Side-chain changes in a minibinder for restriction endonuclease subunit R

The starting design is a 91-residue minibinder modelled against restriction endonuclease subunit R from Flavobacteriales, possibly a single domain of that protein.

Starting design: SPMERLRRFLRSVARRGYLRAAERIARALEDFLRYGTFWVAFLVHRDLETGEDHRVVMNAEEVREILRELRELIREARREARRSGRPPRAA

Target: MRNCPTFEIVIMKKLNLKKFDLKIKIKDNKRLIFDCIRNSYFHLTKEEWVRQNVIQTLINDYDIPKSKISVEKGFKINSLNKRFDIIVFNSENKINLLVECKSYDVQINQKTIDQILIYNQEIKSEFLFVTNGLKHIFLKFDNNIPIIIDNLPDYYSL

The binder's first strand pairs with a target strand, with backbone hydrogen bonds running from binder V40, F42, V44 and R46 to target M12, V10, E8 and T6. Its second helix covers target F7 and I11, while binder V13, Y18, A21 and L48 gather around target P5. The second strand and third helix reach the target stretch from K19 to I24.

All structures and binding effects here come from computation, and none has been measured. Each step makes a change to the template, meaning the best design so far.

Step 1. Q: Does predicted binding rise after F42I? A: Yes, it rises sharply. In the binder's first strand, phenylalanine rests against target V10 and I24. Isoleucine keeps those contacts and the backbone hydrogen bond to V10, and adds target M12 and W49. Nearby packing shifts too: binder V40 meets target W49, and binder A28 and L29 settle on target I9, while A28 leaves target F7 and binder A41 draws away from I9. A compact, branched side chain probably fits this hydrophobic patch better than a ring, and isoleucine also suits strands. F42I enters the template.

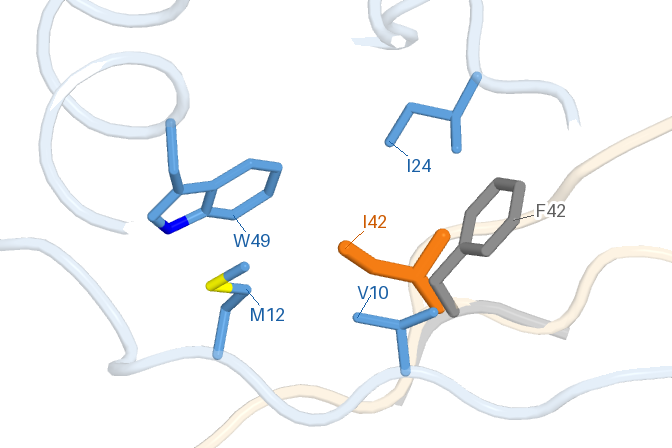
F42I beside target V10, M12, I24 and W49, with the old side chain in gray, the new one in orange and target residues in blue. Only one of the repeated predictions is pictured each time, with dashes for its possible hydrogen bonds; the text counts only contacts that most of the models share.

Step 2. Q: Is the E62Q variant predicted to be a stronger binder? A: No, it is predicted to be weaker. Glutamate in the binder's third helix forms a salt bridge with target K19. Glutamine is similar in size but neutral, and only grazes that lysine. Binder V40 also loses touch with target W49. The missing charge pair is the likely cost, and E62 stays.

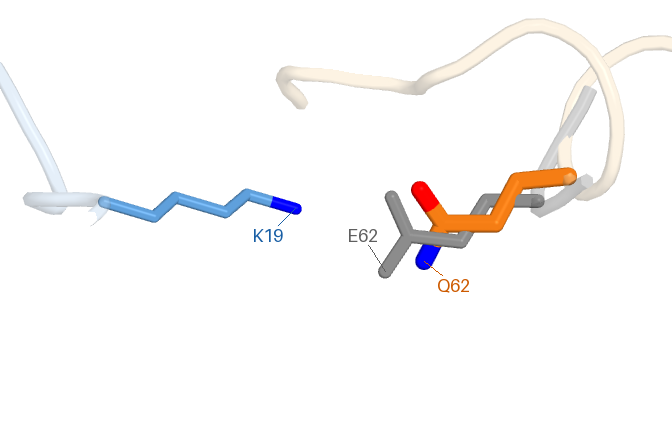
E62Q shown with target K19.

Step 3. Q: True or false: does the prediction make L48P a weaker binder? A: False; computed binding barely shifts. Leucine in this binder loop touches target P5. Proline extends the contact to target N3 and C4, but binder A21 comes off P5, so gain and loss may cancel. The template keeps L48.

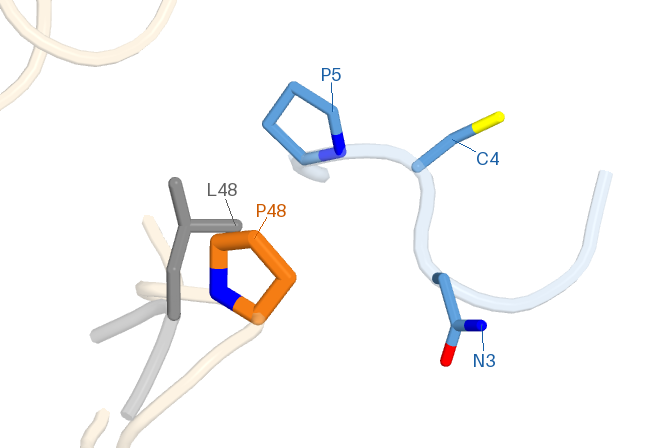
L48P beside target N3, C4 and P5.

Step 4. Q: Is A28L expected to reinforce the interaction? A: No, it is expected to leave it as is. Alanine in the binder's second helix lies against target I9, and the longer leucine reaches target F7 as well. The contacts do not explain why this added hydrophobic packing brings no benefit. A28 stays.

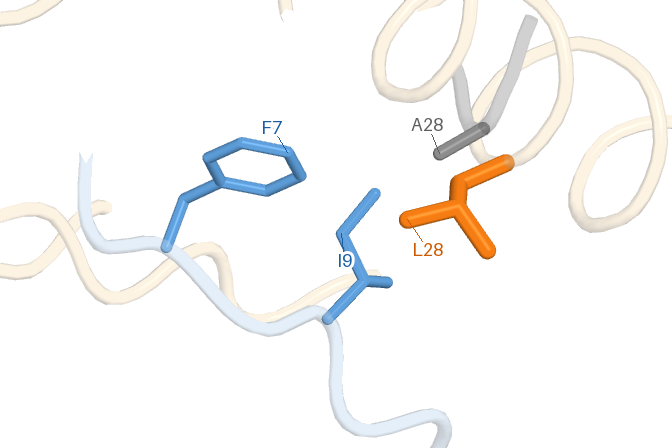
A28L with target F7 and I9.

Step 5. Q: How does the A91E variant bind compared with the template? A: It is predicted to bind much as the template does. The binder's last residue touches target C4 as either alanine or glutamate. The new charge gains no salt bridge, and a chain end probably has room for the extra atoms. The change is not kept.

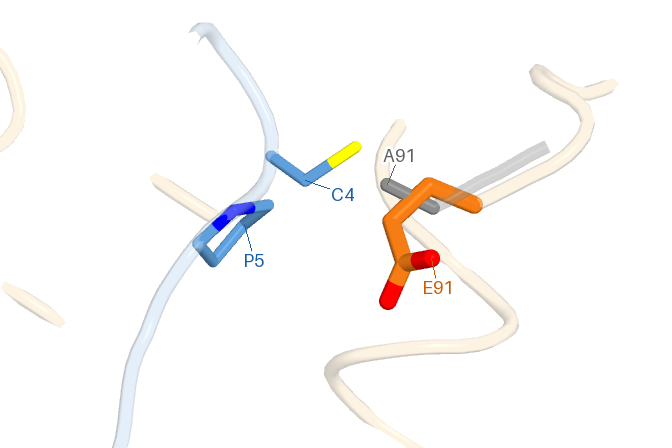
A91E near target C4 and P5.

Step 6. Q: Would ordering I42V give me a better binder than I have now? A: No, the prediction is for a worse one. Valine preserves the first strand's backbone hydrogen bond to target V10 and still meets target I24 and W49. Being a carbon shorter, however, it gives up isoleucine's packing against V10 and M12. Both residues are branched and favor strands, so reach appears to be the difference. I42 stays.

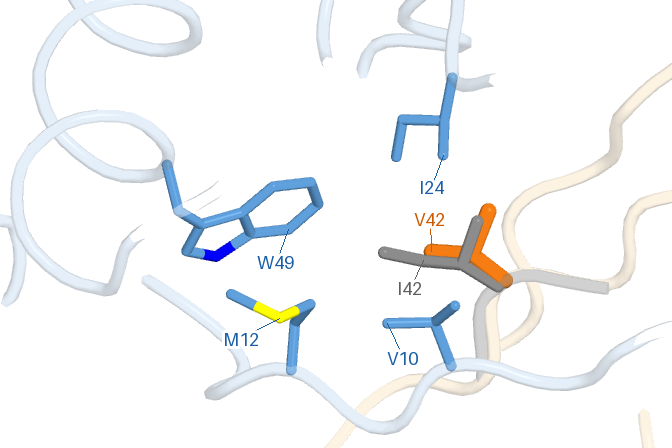
I42V among target V10, M12, I24 and W49.

Step 7. Q: Does computed binding rise after F32Q? A: No, it falls steeply. Phenylalanine in the binder's second helix lies against target I11. Glutamine still touches that residue, but a flexible polar amide is probably a poor substitute for a broad nonpolar ring over an isoleucine. A contact can persist while its chemistry worsens. The template keeps F32.

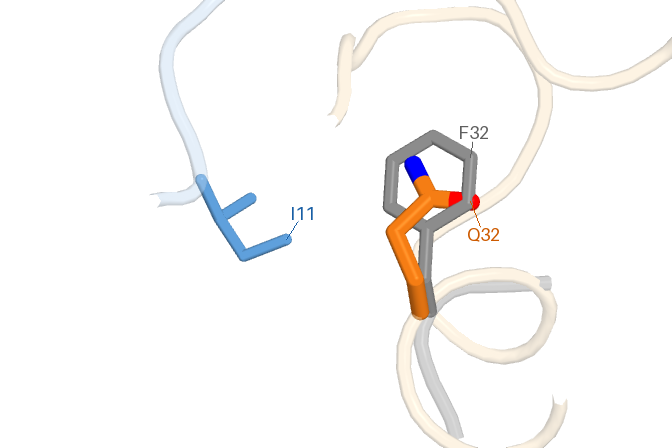
F32Q next to target I11.

Step 8. Q: Is the F32V variant modelled as a stronger binder? A: No, it is modelled as a far weaker one. Where phenylalanine covers target I11, the valine variant yields no reliable placement on the target, so its contacts cannot be read. Taken with the glutamine result, this suggests that the position needs bulk as well as hydrophobicity. Valine's low preference for helices may add to the cost. F32 again stays.

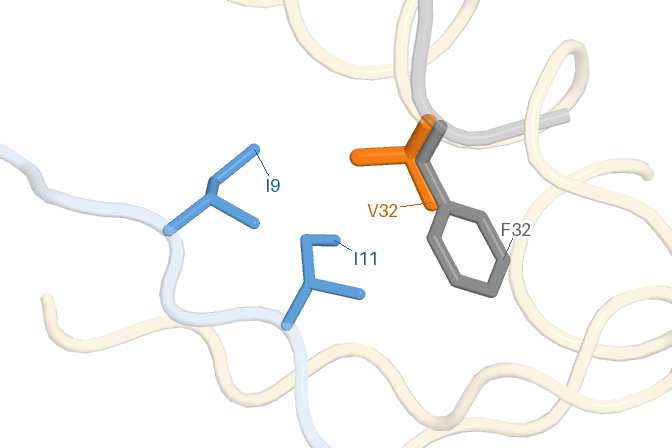
F32V shown with target I9 and I11.

Step 9. Q: Is it true or false that A41L weakens predicted binding? A: False; it hardly moves. Alanine in the binder's first strand only brushes target I9 and V10. Leucine makes fuller contact with I9, but binder L29 loses that same residue and binder I42 loses target M12. The larger side chain seems to redistribute packing without improving it. A41 remains.

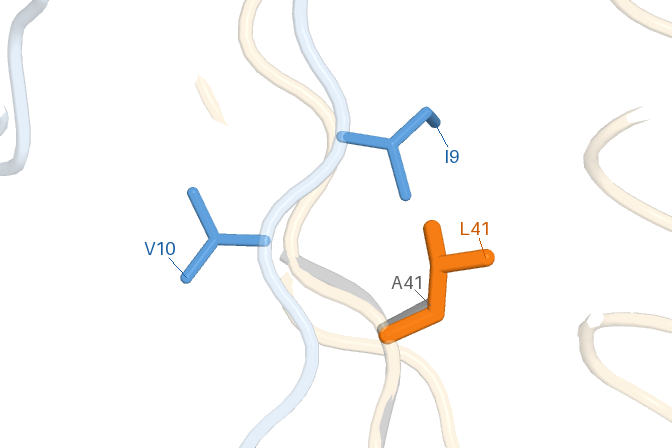
A41L beside target I9 and V10.

Step 10. Q: Is the interaction likely to be reinforced by F38D? A: Yes, it is predicted to be reinforced. This loop residue, just ahead of the binder's first strand, makes a backbone hydrogen bond with target K14 both before and after, so the contacts alone do not explain the gain. Plausibly, a negative charge suits the neighborhood of target K13 and K14 better than a hydrophobic ring does, although no salt bridge appears. F38D joins F42I in the template.

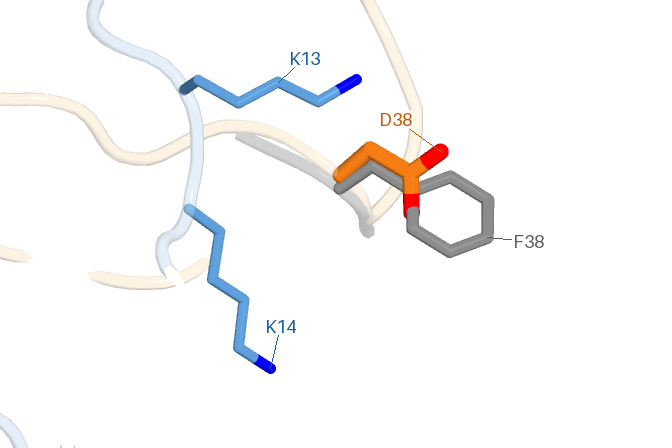
F38D near target K13 and K14.

Step 11. Q: How does the I25V variant compare with the template? A: Its modelled binding is about the same. Isoleucine in the binder's second helix rests on target F7, and valine does too. The smaller side chain evidently still reaches the ring, so the lost carbon seems to matter little here. I25 is retained.

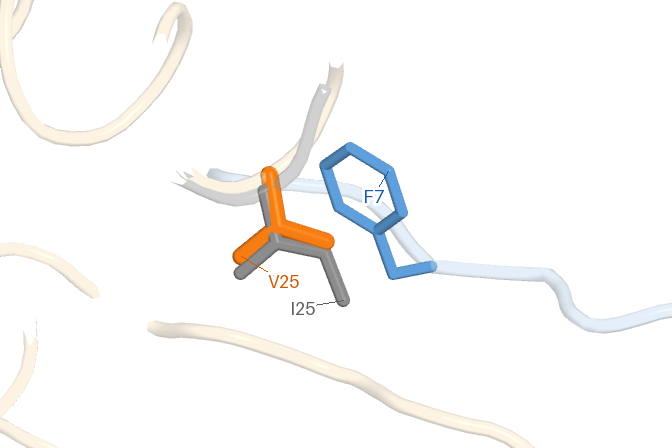
I25V with target F7.

Step 12. Q: Would choosing P2H give me a better binder? A: No, the prediction is for an equivalent one. Proline at the start of the binder's first helix scarcely reaches target D21, whereas histidine lies against it and forms a hydrogen bond. Such a bond may do little more than replace one with water, which could explain the flat result. P2 stays.

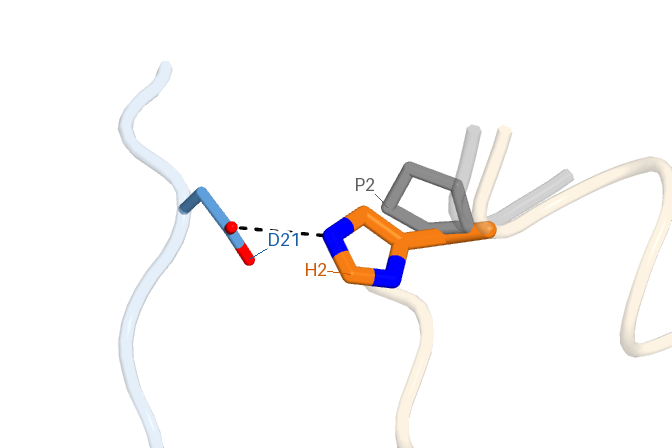
P2H next to target D21.

Step 13. Q: Does predicted binding go up after W39E? A: No, it drops a long way. Tryptophan in the binder's first strand spans target I11, M12, K13 and Y104, and glutamate holds on to only I11 and M12. Binder D38 gains a salt bridge to target K13, while binder R55 loses one to target D21. Losing the broad aromatic surface is the likely cause, and extra negative charge near the target lysines does not make up for it. The template keeps W39.

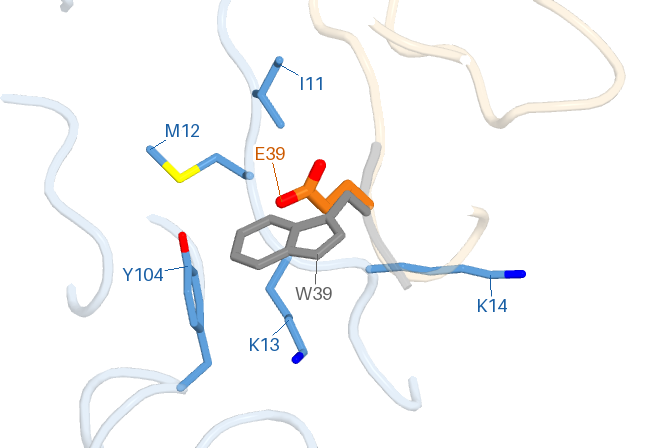
W39E among target I11, M12, K13, K14 and Y104.

Step 14. Q: Is the R55S variant expected to be a stronger binder? A: Yes, it is predicted to be stronger. Arginine in the binder's second strand forms a salt bridge with target D21, bonds to the backbone of target L22 and leans on target K23 and I24. Serine gives up D21 and K23, but hydrogen bonds to the backbone at both L22 and I24 and still sits against I24. Elsewhere, binder P2 meets target D21, binder V44 meets target I24, and binder R46 bonds to the backbone of target I26. A small polar residue may let the chains settle closer together. R55S enters the template.

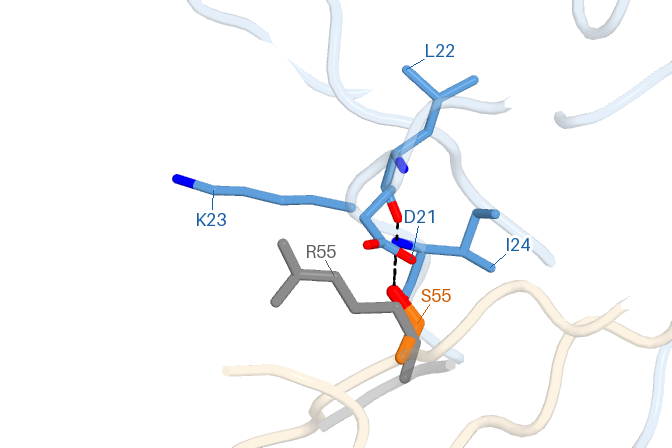
R55S alongside target D21, L22, K23 and I24.

Step 15. Q: Is it true or false that A28L, made on this updated template, weakens binding? A: False; predicted binding stays about level. As before, leucine in the second helix adds target F7 to alanine's contact with target I9. This time binder A41 gains I9 as binder L29 loses it, and binder R46 comes to rest against target T6. These look like trades of similar value. A28 stays.

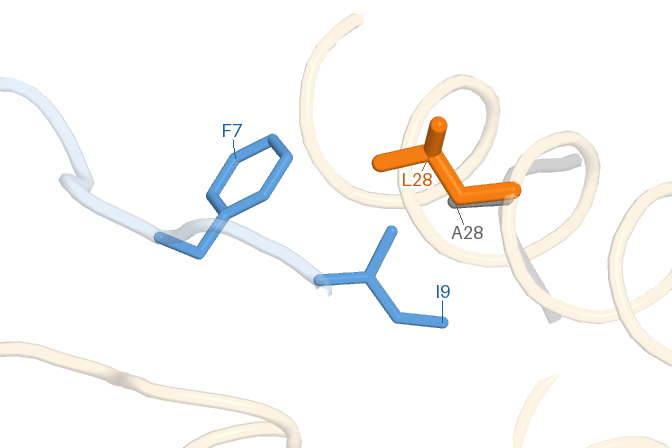
A28L on the updated template, with target F7 and I9.

Step 16. Q: Is V57T likely to reinforce the interaction? A: No, the computed interaction is left much as it is. In the binder's second strand, valine and the similarly shaped threonine both touch target K19 and make backbone hydrogen bonds to target K19 and D21. The more polar threonine loses target W49 at no clear cost, which suggests that this particular contact contributes little. V57 is kept.

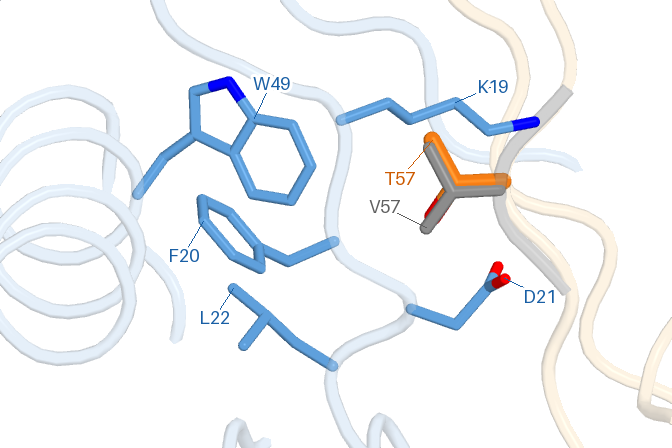
V57T with target K19, F20, D21, L22 and W49.

The best design of the series is F38D/F42I/R55S, which is predicted to bind far better than the starting design and has a confidently modelled interface.

Final design: SPMERLRRFLRSVARRGYLRAAERIARALEDFLRYGTDWVAILVHRDLETGEDHSVVMNAEEVREILRELRELIREARREARRSGRPPRAA

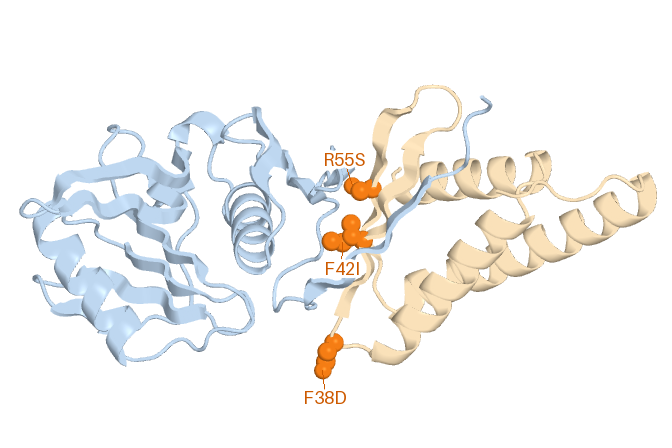
The whole final complex, with the target in pale blue, the binder in pale orange and the side chains that differ from the start as orange spheres.

The predictions favor a binder that pairs its backbone with the target strand from T6 to M12 and covers the adjoining hydrophobic side chains. Three binder positions stand out: a large aromatic at 32 against target I11, tryptophan at 39 across target I11 to K13 and Y104, and isoleucine at 42 among target V10, M12, I24 and W49. Around them, the models prefer acidic residues near the target's lysines, with binder D38 by K13 and K14 and binder E62 paired with K19, and a small hydrogen-bonding serine at binder 55 against the backbone of target L22 and I24.

On the binder, the predictions argue against a small or polar residue at 32, glutamate at 39, phenylalanine or valine at 42, and removal of the charge at 62. Phenylalanine at 38 and arginine at 55 are also the poorer choices. Binder positions 2, 25, 28, 41, 48, 57 and 91 tolerate the changes tried without benefit, so an added contact is not in itself a reason to expect tighter binding.